# Fitting a nanobody to an antitoxin-like domain

An arginine projects from a helix of the target, flanked by hydrophobic side chains and close to an acidic loop. The target is an antitoxin Xre/MbcA/ParS-like toxin-binding domain-containing protein from Alcaligenaceae, possibly just one domain of it, and the binder is a nanobody. Every structure and binding effect here is computed, not measured.

Target sequence: MLERSREVTMEEEGWLSVAELTELIGLNSAHPHTELGEWIREWRVFLINHNGINYFPAYGLNHESGWRPREALKSILEIIADTKDGWGLAYWFRSNSSFLGGRRLQDVLAADPELVIAAARDEMEGVPHG

Starting nanobody: QVQLVESGGGLVQAGGSLRLSCTASGRDFSKDPLAWFRQAPGKEREFLATVVEPLGVTYYMDSVKGRFTISRDKGKNTVYLQMDSLKPEDTAVYYCTAINNRQGGKEYWGQGTQVTVSS

Backbone model:
């Protein structure tokens, strides 16, 4: 079940290996590996490890700005990262949301990032805080 | 006061191993991303590896992947860098760092520990 869900996630969506992403960043940066490390440390991007390779979600990156993380992604991670690891985030973004009129979170992120941020807040409102 | 203190550096022969430790005080870093950097004489400071506990992932530069392992012990507020198959080009001062993303990305740095790899 888990292995199949991971396979479907990888087949369905554009995921960039660390090698692919650093090559793309490197078109406009002298230090793409260092920048990527900084983005990860700063919660600007998330990743999954699949069969020993790190992959990054293309939907979280803005190819028009040199493949830099979308600003909304940091806001989302600040809200939800304590409850989900990288695969948990990947599944969450892939899911259809009635909050978004049945659209997938990953499909809305570029066009209406504030709606996805609101969905993350809504997800956390359902978690007991004592 | 918040402090990071590295230890475990020293002189080692090529092909050998060292384990660096970095112990934090003044703040619980259990949920902060932690990282190792190094700086060789006359070179820019180089990012090596990070462990990002909120995301459950590690990330390594290609130059050290497979030879170095970053890990943490949350109970001791400590991050480690296990360095295997050391080469003379690994000679540098090694720094640990933490970043507090909940306070605007404030960075904390240790004073560094010297690693010298002889041929």
């Amino acid at each position: 079940m888990l292995e199949r869900s991971r396979e479907v996630t990888m087949e369905e969506e554009g995921w960039l290996s660390v090698a692919e992403l650093t090559e793309l960043i490197g078109l406009n940066s002298a230090h793409p590996h260092t920048e990527l490390g900084e983005w990860i440390r700063e919660w600007r991007v998330f990743l999954i490890n699949h069969n020993g390779i790190n992959y990054f979600p293309a939907y979280g990156l803005n190819h028009e700005s040199g493949w830099r993380p979308r600003e909304a992604l940091k806001s989302i991670l600040e809200i939800i990262a304590d409850t989900k690891d990288g695969w948990g985030l990947a599944y969450w973004f892939r899911s259809n949301s009635s909050f978004l009129g049945g659209r997938r979170l990953q499909d809305v992120l570029a066009a209406d990032p504030e709606l996805v941020i609101a969905a993350a807040r809504d997800e956390m409102e359902g978690v007991p805080h004592g | 006061q918040v402090q990071l203190v590295e230890s475990g550096g020293g002189l080692v022969q090529a092909g050998g191993s060292l384990r660096l430790s970095c112990t934090a005080s003044g703040r619980d870093f259990s949920k902060d991303p932690l990282a190792w950097f190094r700086q060789a004489p006359g070179k820019e400071r180089e990012f090596l590896a990070t462990v990002v506990e909120p995301l459950g992932v590690t990330y390594y530069m290609d130059s050290v992947k497979g030879r170095f392992t970053i890990s943490r012990d949350k109970g001791k507020n400590t991050v480690y860098l296990q360095m295997d198959s050391l080469k003379p080009e690994d000679t540098a001062v090694y720094y640990c760092t933490a970043i507090n993303n909940r306070q605007g990305g404030k960075e904390y740095w240790g004073q560094g520990t010297q690693v010298t790899v002889s041929s």

Numbering runs sequentially along each chain, without an antibody scheme. Swaps always change the binder, and each variant is built from and compared with the working design, the best so far.

## CDR2 and its neighbours

Problem: With P54D and Y59T in CDR2, is the predicted complex more or less stable?

Solution: Much less stable, with no reliable pose. Binder P54 rests on target W43 and A81, while binder Y59 covers target V18, L36, G37 and I40. Threonine is probably too short for that hydrophobic patch, and aspartate brings negative charge near the acidic loop. Either could be responsible.

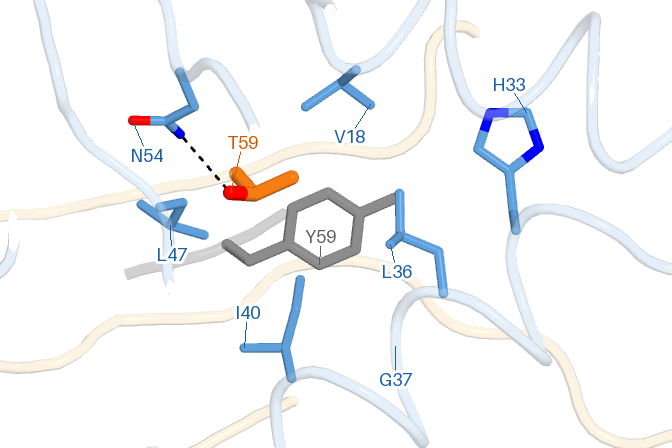
Y59T near target V18, L36, G37 and I40, with the old side chain gray, the new one orange and target residues blue. Here and below, any dashes link polar atoms that lie close in one sampled model; the text goes by what most predictions agree on, which may be fewer bonds.

Problem: Do L55N in CDR2 and Q103D in CDR3 alter predicted binding?

Solution: Yes, they strengthen it, and both enter the working design. Binder L55 lies against target F46 and shares a backbone hydrogen bond with G86. The polar asparagine instead touches and hydrogen-bonds to target D85, while binder P54 gains target K84 and D85. Position 103 makes no lasting contact either way, which points toward L55N without proving it.

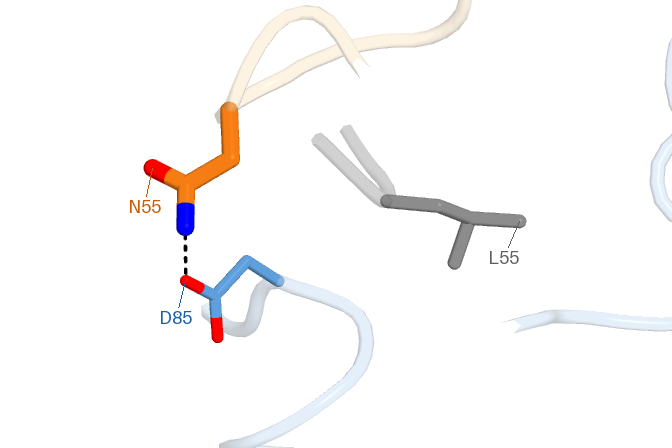
L55N beside target D85, with the old binder overlaid on the new pose.

Problem: Are Y59L in CDR2 and R102W in CDR3 a predicted gain or loss?

Solution: A large loss, leaving the placement uncertain. Binder Y59 now also hydrogen-bonds to the backbone of target H33, which leucine's side chain cannot do. Binder R102 lies on target W43 and forms a salt bridge with D82, and tryptophan lacks the charge for that bridge.

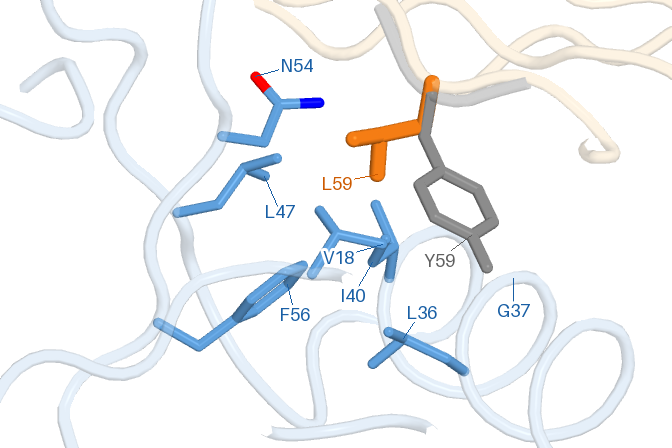
Y59L near target V18, L36 and I40, with the variant overlaid on the earlier pose.

Problem: Do T50G and T58S, both in CDR2, damage the modelled interface?

Solution: Yes, binding likely suffers badly, and no dependable pose emerges. Binder T50 presses against target R41, and glycine removes that side chain entirely. Binder T58 hydrogen-bonds to target N54 through its backbone, which serine retains, so T50G is the likelier cause.

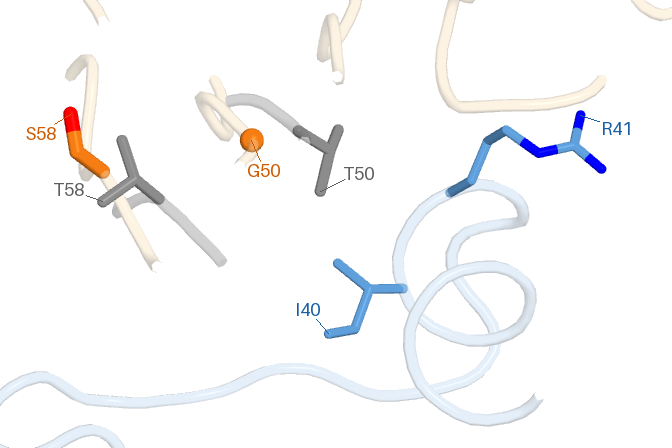
T58S and T50G, shown with target I40 and R41.

## The surface facing target R41

Problem: If P33L and A35L go into CDR1, does predicted stability rise or fall?

Solution: It falls sharply, and the model cannot place the binder confidently. Both original residues are small and sit against target R41. Leucines may crowd the arginine, and losing proline also frees the backbone.

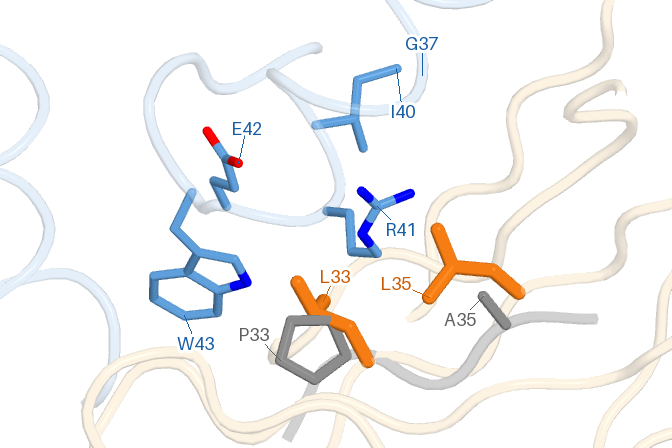
P33L and A35L around target I40, R41 and W43.

Problem: Does pairing P33L with V52M in CDR2 change expected binding?

Solution: Yes, it becomes far weaker, with no settled pose. Binder V52 only grazes target I40 and W43, so a longer methionine might seem useful. But binder P33 is again removed from beside target R41, and suspicion falls on that shared swap.

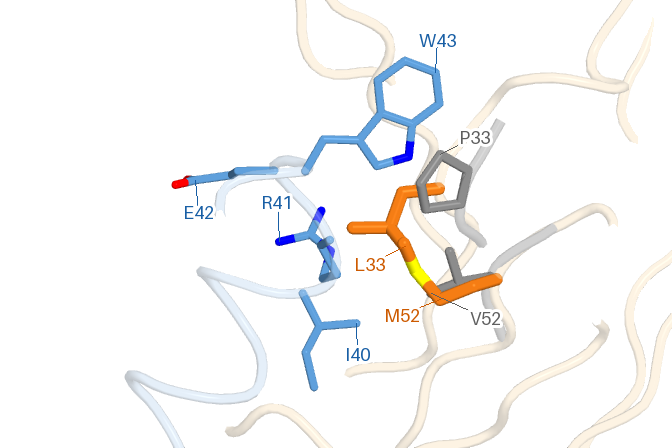
P33L and V52M near target I40, R41 and W43, with the variant overlaid on the earlier pose.

Problem: In the model, are T58V and Y59R in CDR2 a gain or a loss?

Solution: A heavy loss, without a trustworthy pose. Valine keeps the backbone that bonds to target N54. Arginine, however, replaces an aromatic ring with a charged group over target L36 and I40, plausibly a poor match.

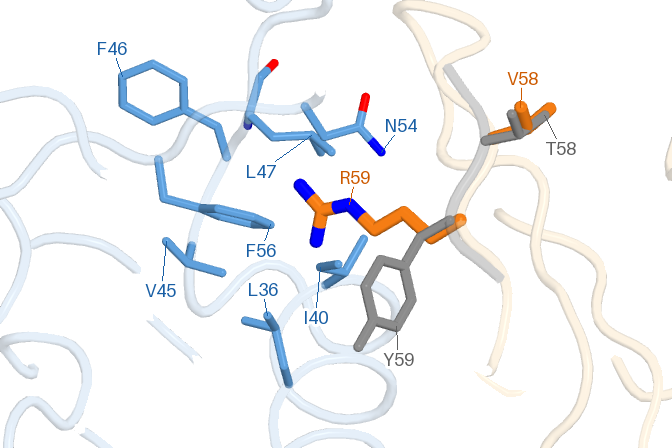
Y59R and T58V near target L36, I40 and N54, with the variant overlaid on the earlier pose.

Problem: Can you tell whether I99L and N101L in CDR3 harm the predicted interface?

Solution: Yes, binding likely suffers greatly, and the pose becomes uncertain. Binder I99 leans on target R41. Binder N101 hydrogen-bonds to that arginine's backbone and touches target E42 and W43. Leucine has no amide to supply such a bond, though the change in shape at 99 may matter too.

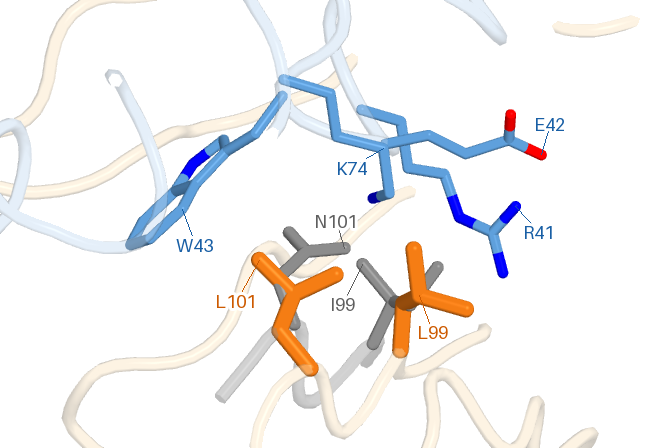
N101L and I99L beside target R41, E42 and W43.

## The target's helix and acidic loop

Problem: With N55Y and Y59R in CDR2, how does computed stability compare?

Solution: It is far lower, with no convincing pose. The variant replaces both the asparagine bonded to target D85 and the tyrosine covering the hydrophobic patch. Since Y59R also appears in an earlier large loss, this says little about tyrosine at 55.

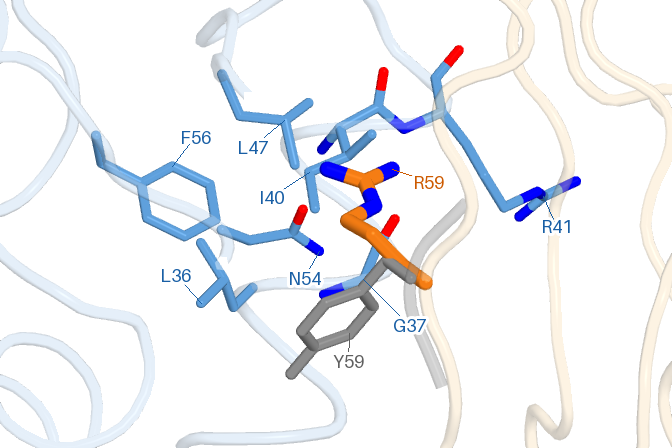
Y59R near target L36, I40 and R41, with the variant overlaid on the earlier pose.

Problem: Do K31Q in CDR1 and R102G in CDR3 make a difference to predicted binding?

Solution: Yes, it is much weaker, and placement is unreliable. Binder K31 only brushes target W43 and D82, whereas binder R102 packs against the first and pairs with the second. Both swaps remove positive charge near the aspartate, but the arginine probably matters more.

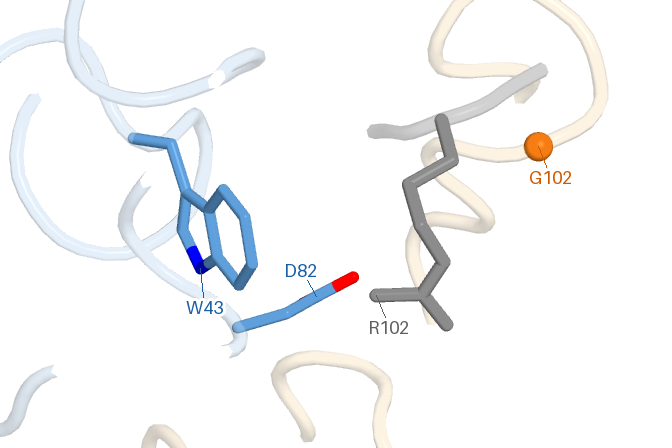
R102G beside target W43 and D82.

Problem: Are V52I in CDR2 and I99L in CDR3 an expected gain or loss?

Solution: A large loss. Yet the new isoleucine sits more fully on target I40 than valine does, and the leucine touches target E42 as well as R41. The contacts do not explain this result.

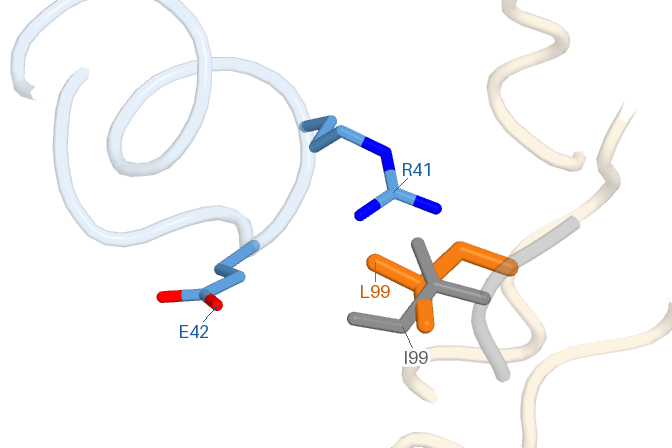
I99L beside target R41 and E42.

Problem: Do T97P and N101S in CDR3 hurt the computed interface?

Solution: Yes, binding likely suffers severely. Proline cannot make binder T97's hydrogen bond to target R41 and only skims it. The short serine keeps none of binder N101's steady contacts. Binder F47 and T50 also lose the arginine, with T50 shifting to target I40, and binder P54 leaves target K84. The grip on the arginine appears to loosen broadly.

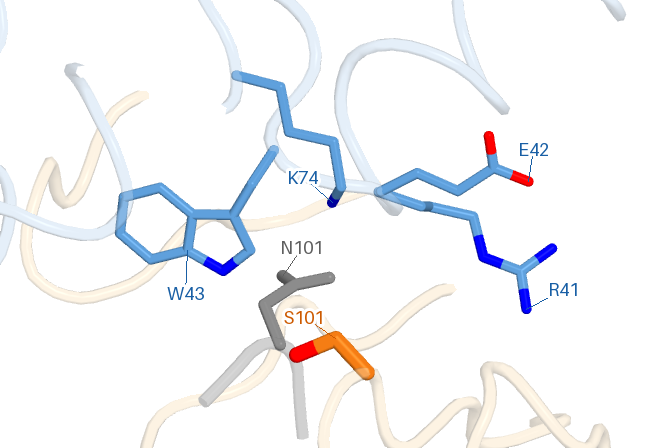
N101S near target R41, E42 and W43.

Problem: If the binder takes N55H in CDR2 and N101D in CDR3, is the modelled complex more or less stable?

Solution: Far less stable, with no clear pose. Histidine changes the shape presented to target D85. Aspartate matches asparagine in size but cannot donate a side-chain hydrogen bond to the backbone of target R41, and target E42 may repel it.

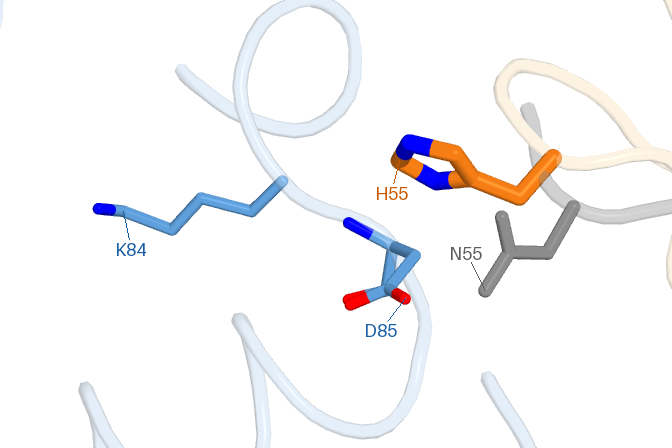
N55H beside target K84 and D85.

Problem: Does T50A alone, in CDR2, affect predicted binding?

Solution: Yes, it weakens it greatly, and no firm pose remains. This variant isolates the threonine that sits against target R41. Alanine, like glycine earlier, probably leaves too little side chain to support the arginine.

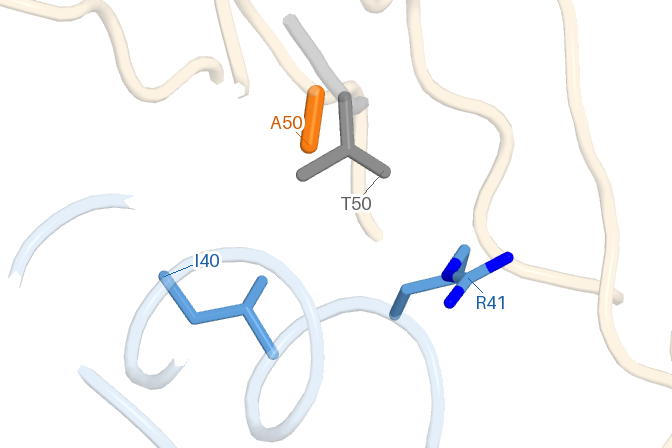
T50A near target I40 and R41.

Problem: Do P33Y in CDR1 and I99V in CDR3 bring a predicted gain or loss?

Solution: A steep loss, with the binder's position unresolved. Both original residues touch target R41. Tyrosine may be too bulky at 33, as leucine may be, while valine shortens the contact from 99.

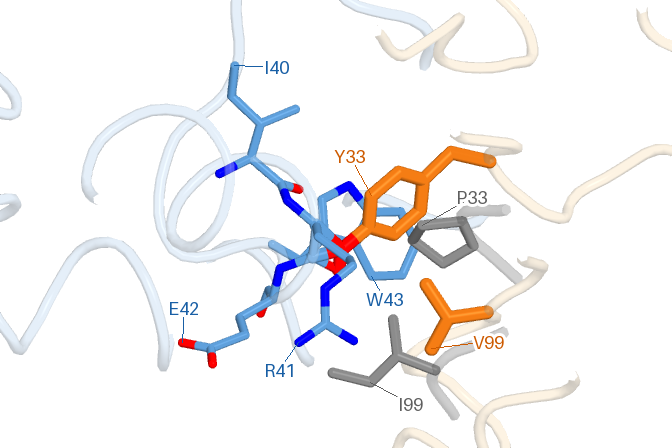
P33Y and I99V around target R41, E42 and W43.

## The CDR2 tip and CDR3

Problem: Do N55W in CDR2 and I99R in CDR3 damage the predicted interface?

Solution: No, binding likely benefits, and both join the working design. Tryptophan gives up target D85 to nestle among W43, V45, F46, L47, L77 and L89, restoring the backbone bond with G86. The new arginine contacts target E42 instead of R41, a sensible charge match. Binder P54 shifts from target K84 and D85 to A81, and binder T97 loses its hydrogen bond. Burying the large ring plausibly drives the gain, but neither swap is tested alone.

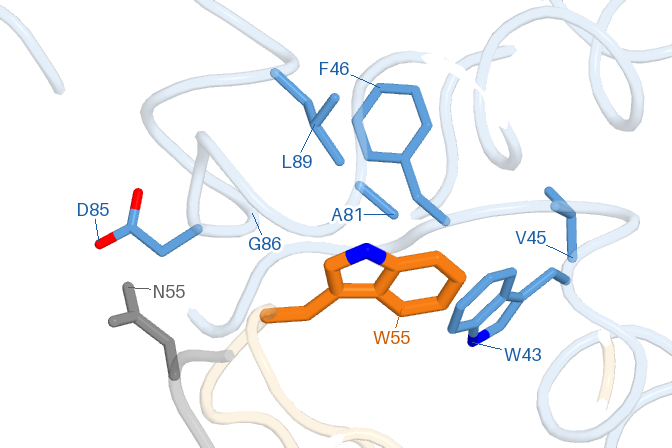
N55W among target W43, V45, F46 and L89, with the old binder overlaid on the new pose.

Problem: With R99I and N101Q in CDR3, is the predicted complex more or less stable?

Solution: About equally stable, so neither swap is kept. Isoleucine returns to target R41. Glutamine preserves asparagine's contacts, including the hydrogen bond to that residue's backbone, and adds one to target K74. Binder A35 gains target R41, and binder W55 takes over target A81 from P54. An amide of either length seems acceptable at 101.

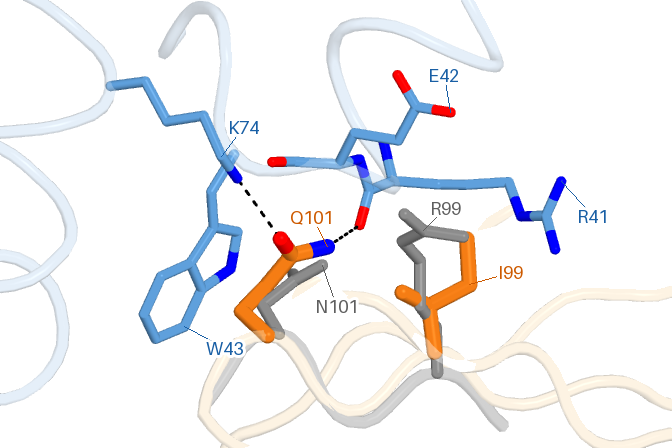
N101Q and R99I near target R41, E42 and K74.

Problem: Does P54T alone, in CDR2, change computed binding?

Solution: Yes, it strengthens it, and the swap is kept. Proline touches target A81 and D82, while threonine keeps only D82. Binder W55 now packs against target A81 and hydrogen-bonds to its backbone, and binder V57 gains target I48. Releasing proline's constraint may let the loop settle, although the same tryptophan contacts appear in the previous variant without a gain.

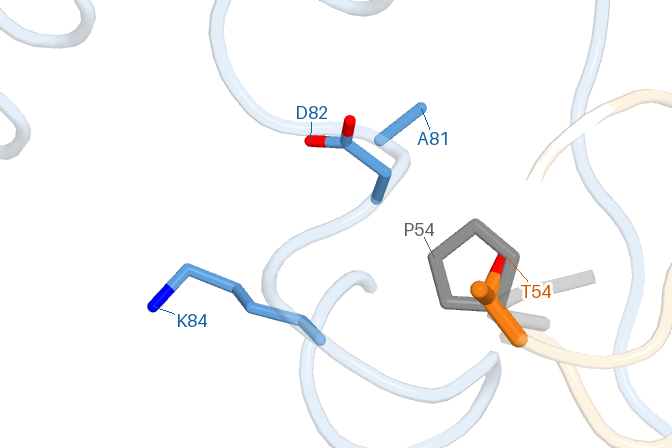
P54T beside target A81, D82 and K84.

## The whole interface

The best design carries P54T, L55W, I99R and Q103D. It has a confidently modelled interface and is predicted to bind far better than the start.

Final nanobody: QVQLVESGGGLVQAGGSLRLSCTASGRDFSKDPLAWFRQAPGKEREFLATVVETWGVTYYMDSVKGRFTISRDKGKNTVYLQMDSLKPEDTAVYYCTARNNRDGGKEYWGQGTQVTVSS

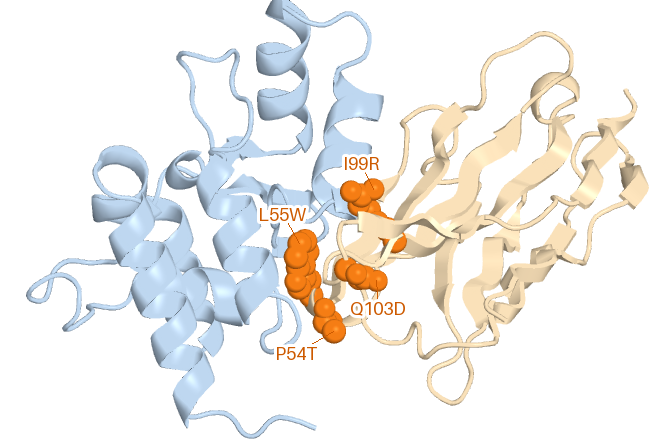
The final complex, with the target pale blue, the binder pale orange and side chains that differ from the start as orange spheres.

The predictions favor enclosing target R41 with binder P33, F37, F47 and T50, plus a salt bridge from E107. They favor an amide at binder 101 to bond with that arginine's backbone, and arginine at 102 against target W43 and D82. Position 99 accommodates arginine or isoleucine, at least alongside the partner swaps tried.

In CDR2, the models prefer tyrosine at 59 over target V18, L36 and I40, tryptophan at 55 in the hydrophobic pocket by target F46 and L89, and threonine over proline at 54.

The clearest thing to avoid is shrinking binder T50. Bulk at 33, leucine at 99, losing the amide at 101, and replacing Y59 or R102 also accompany large predicted losses, though only in combination with other swaps.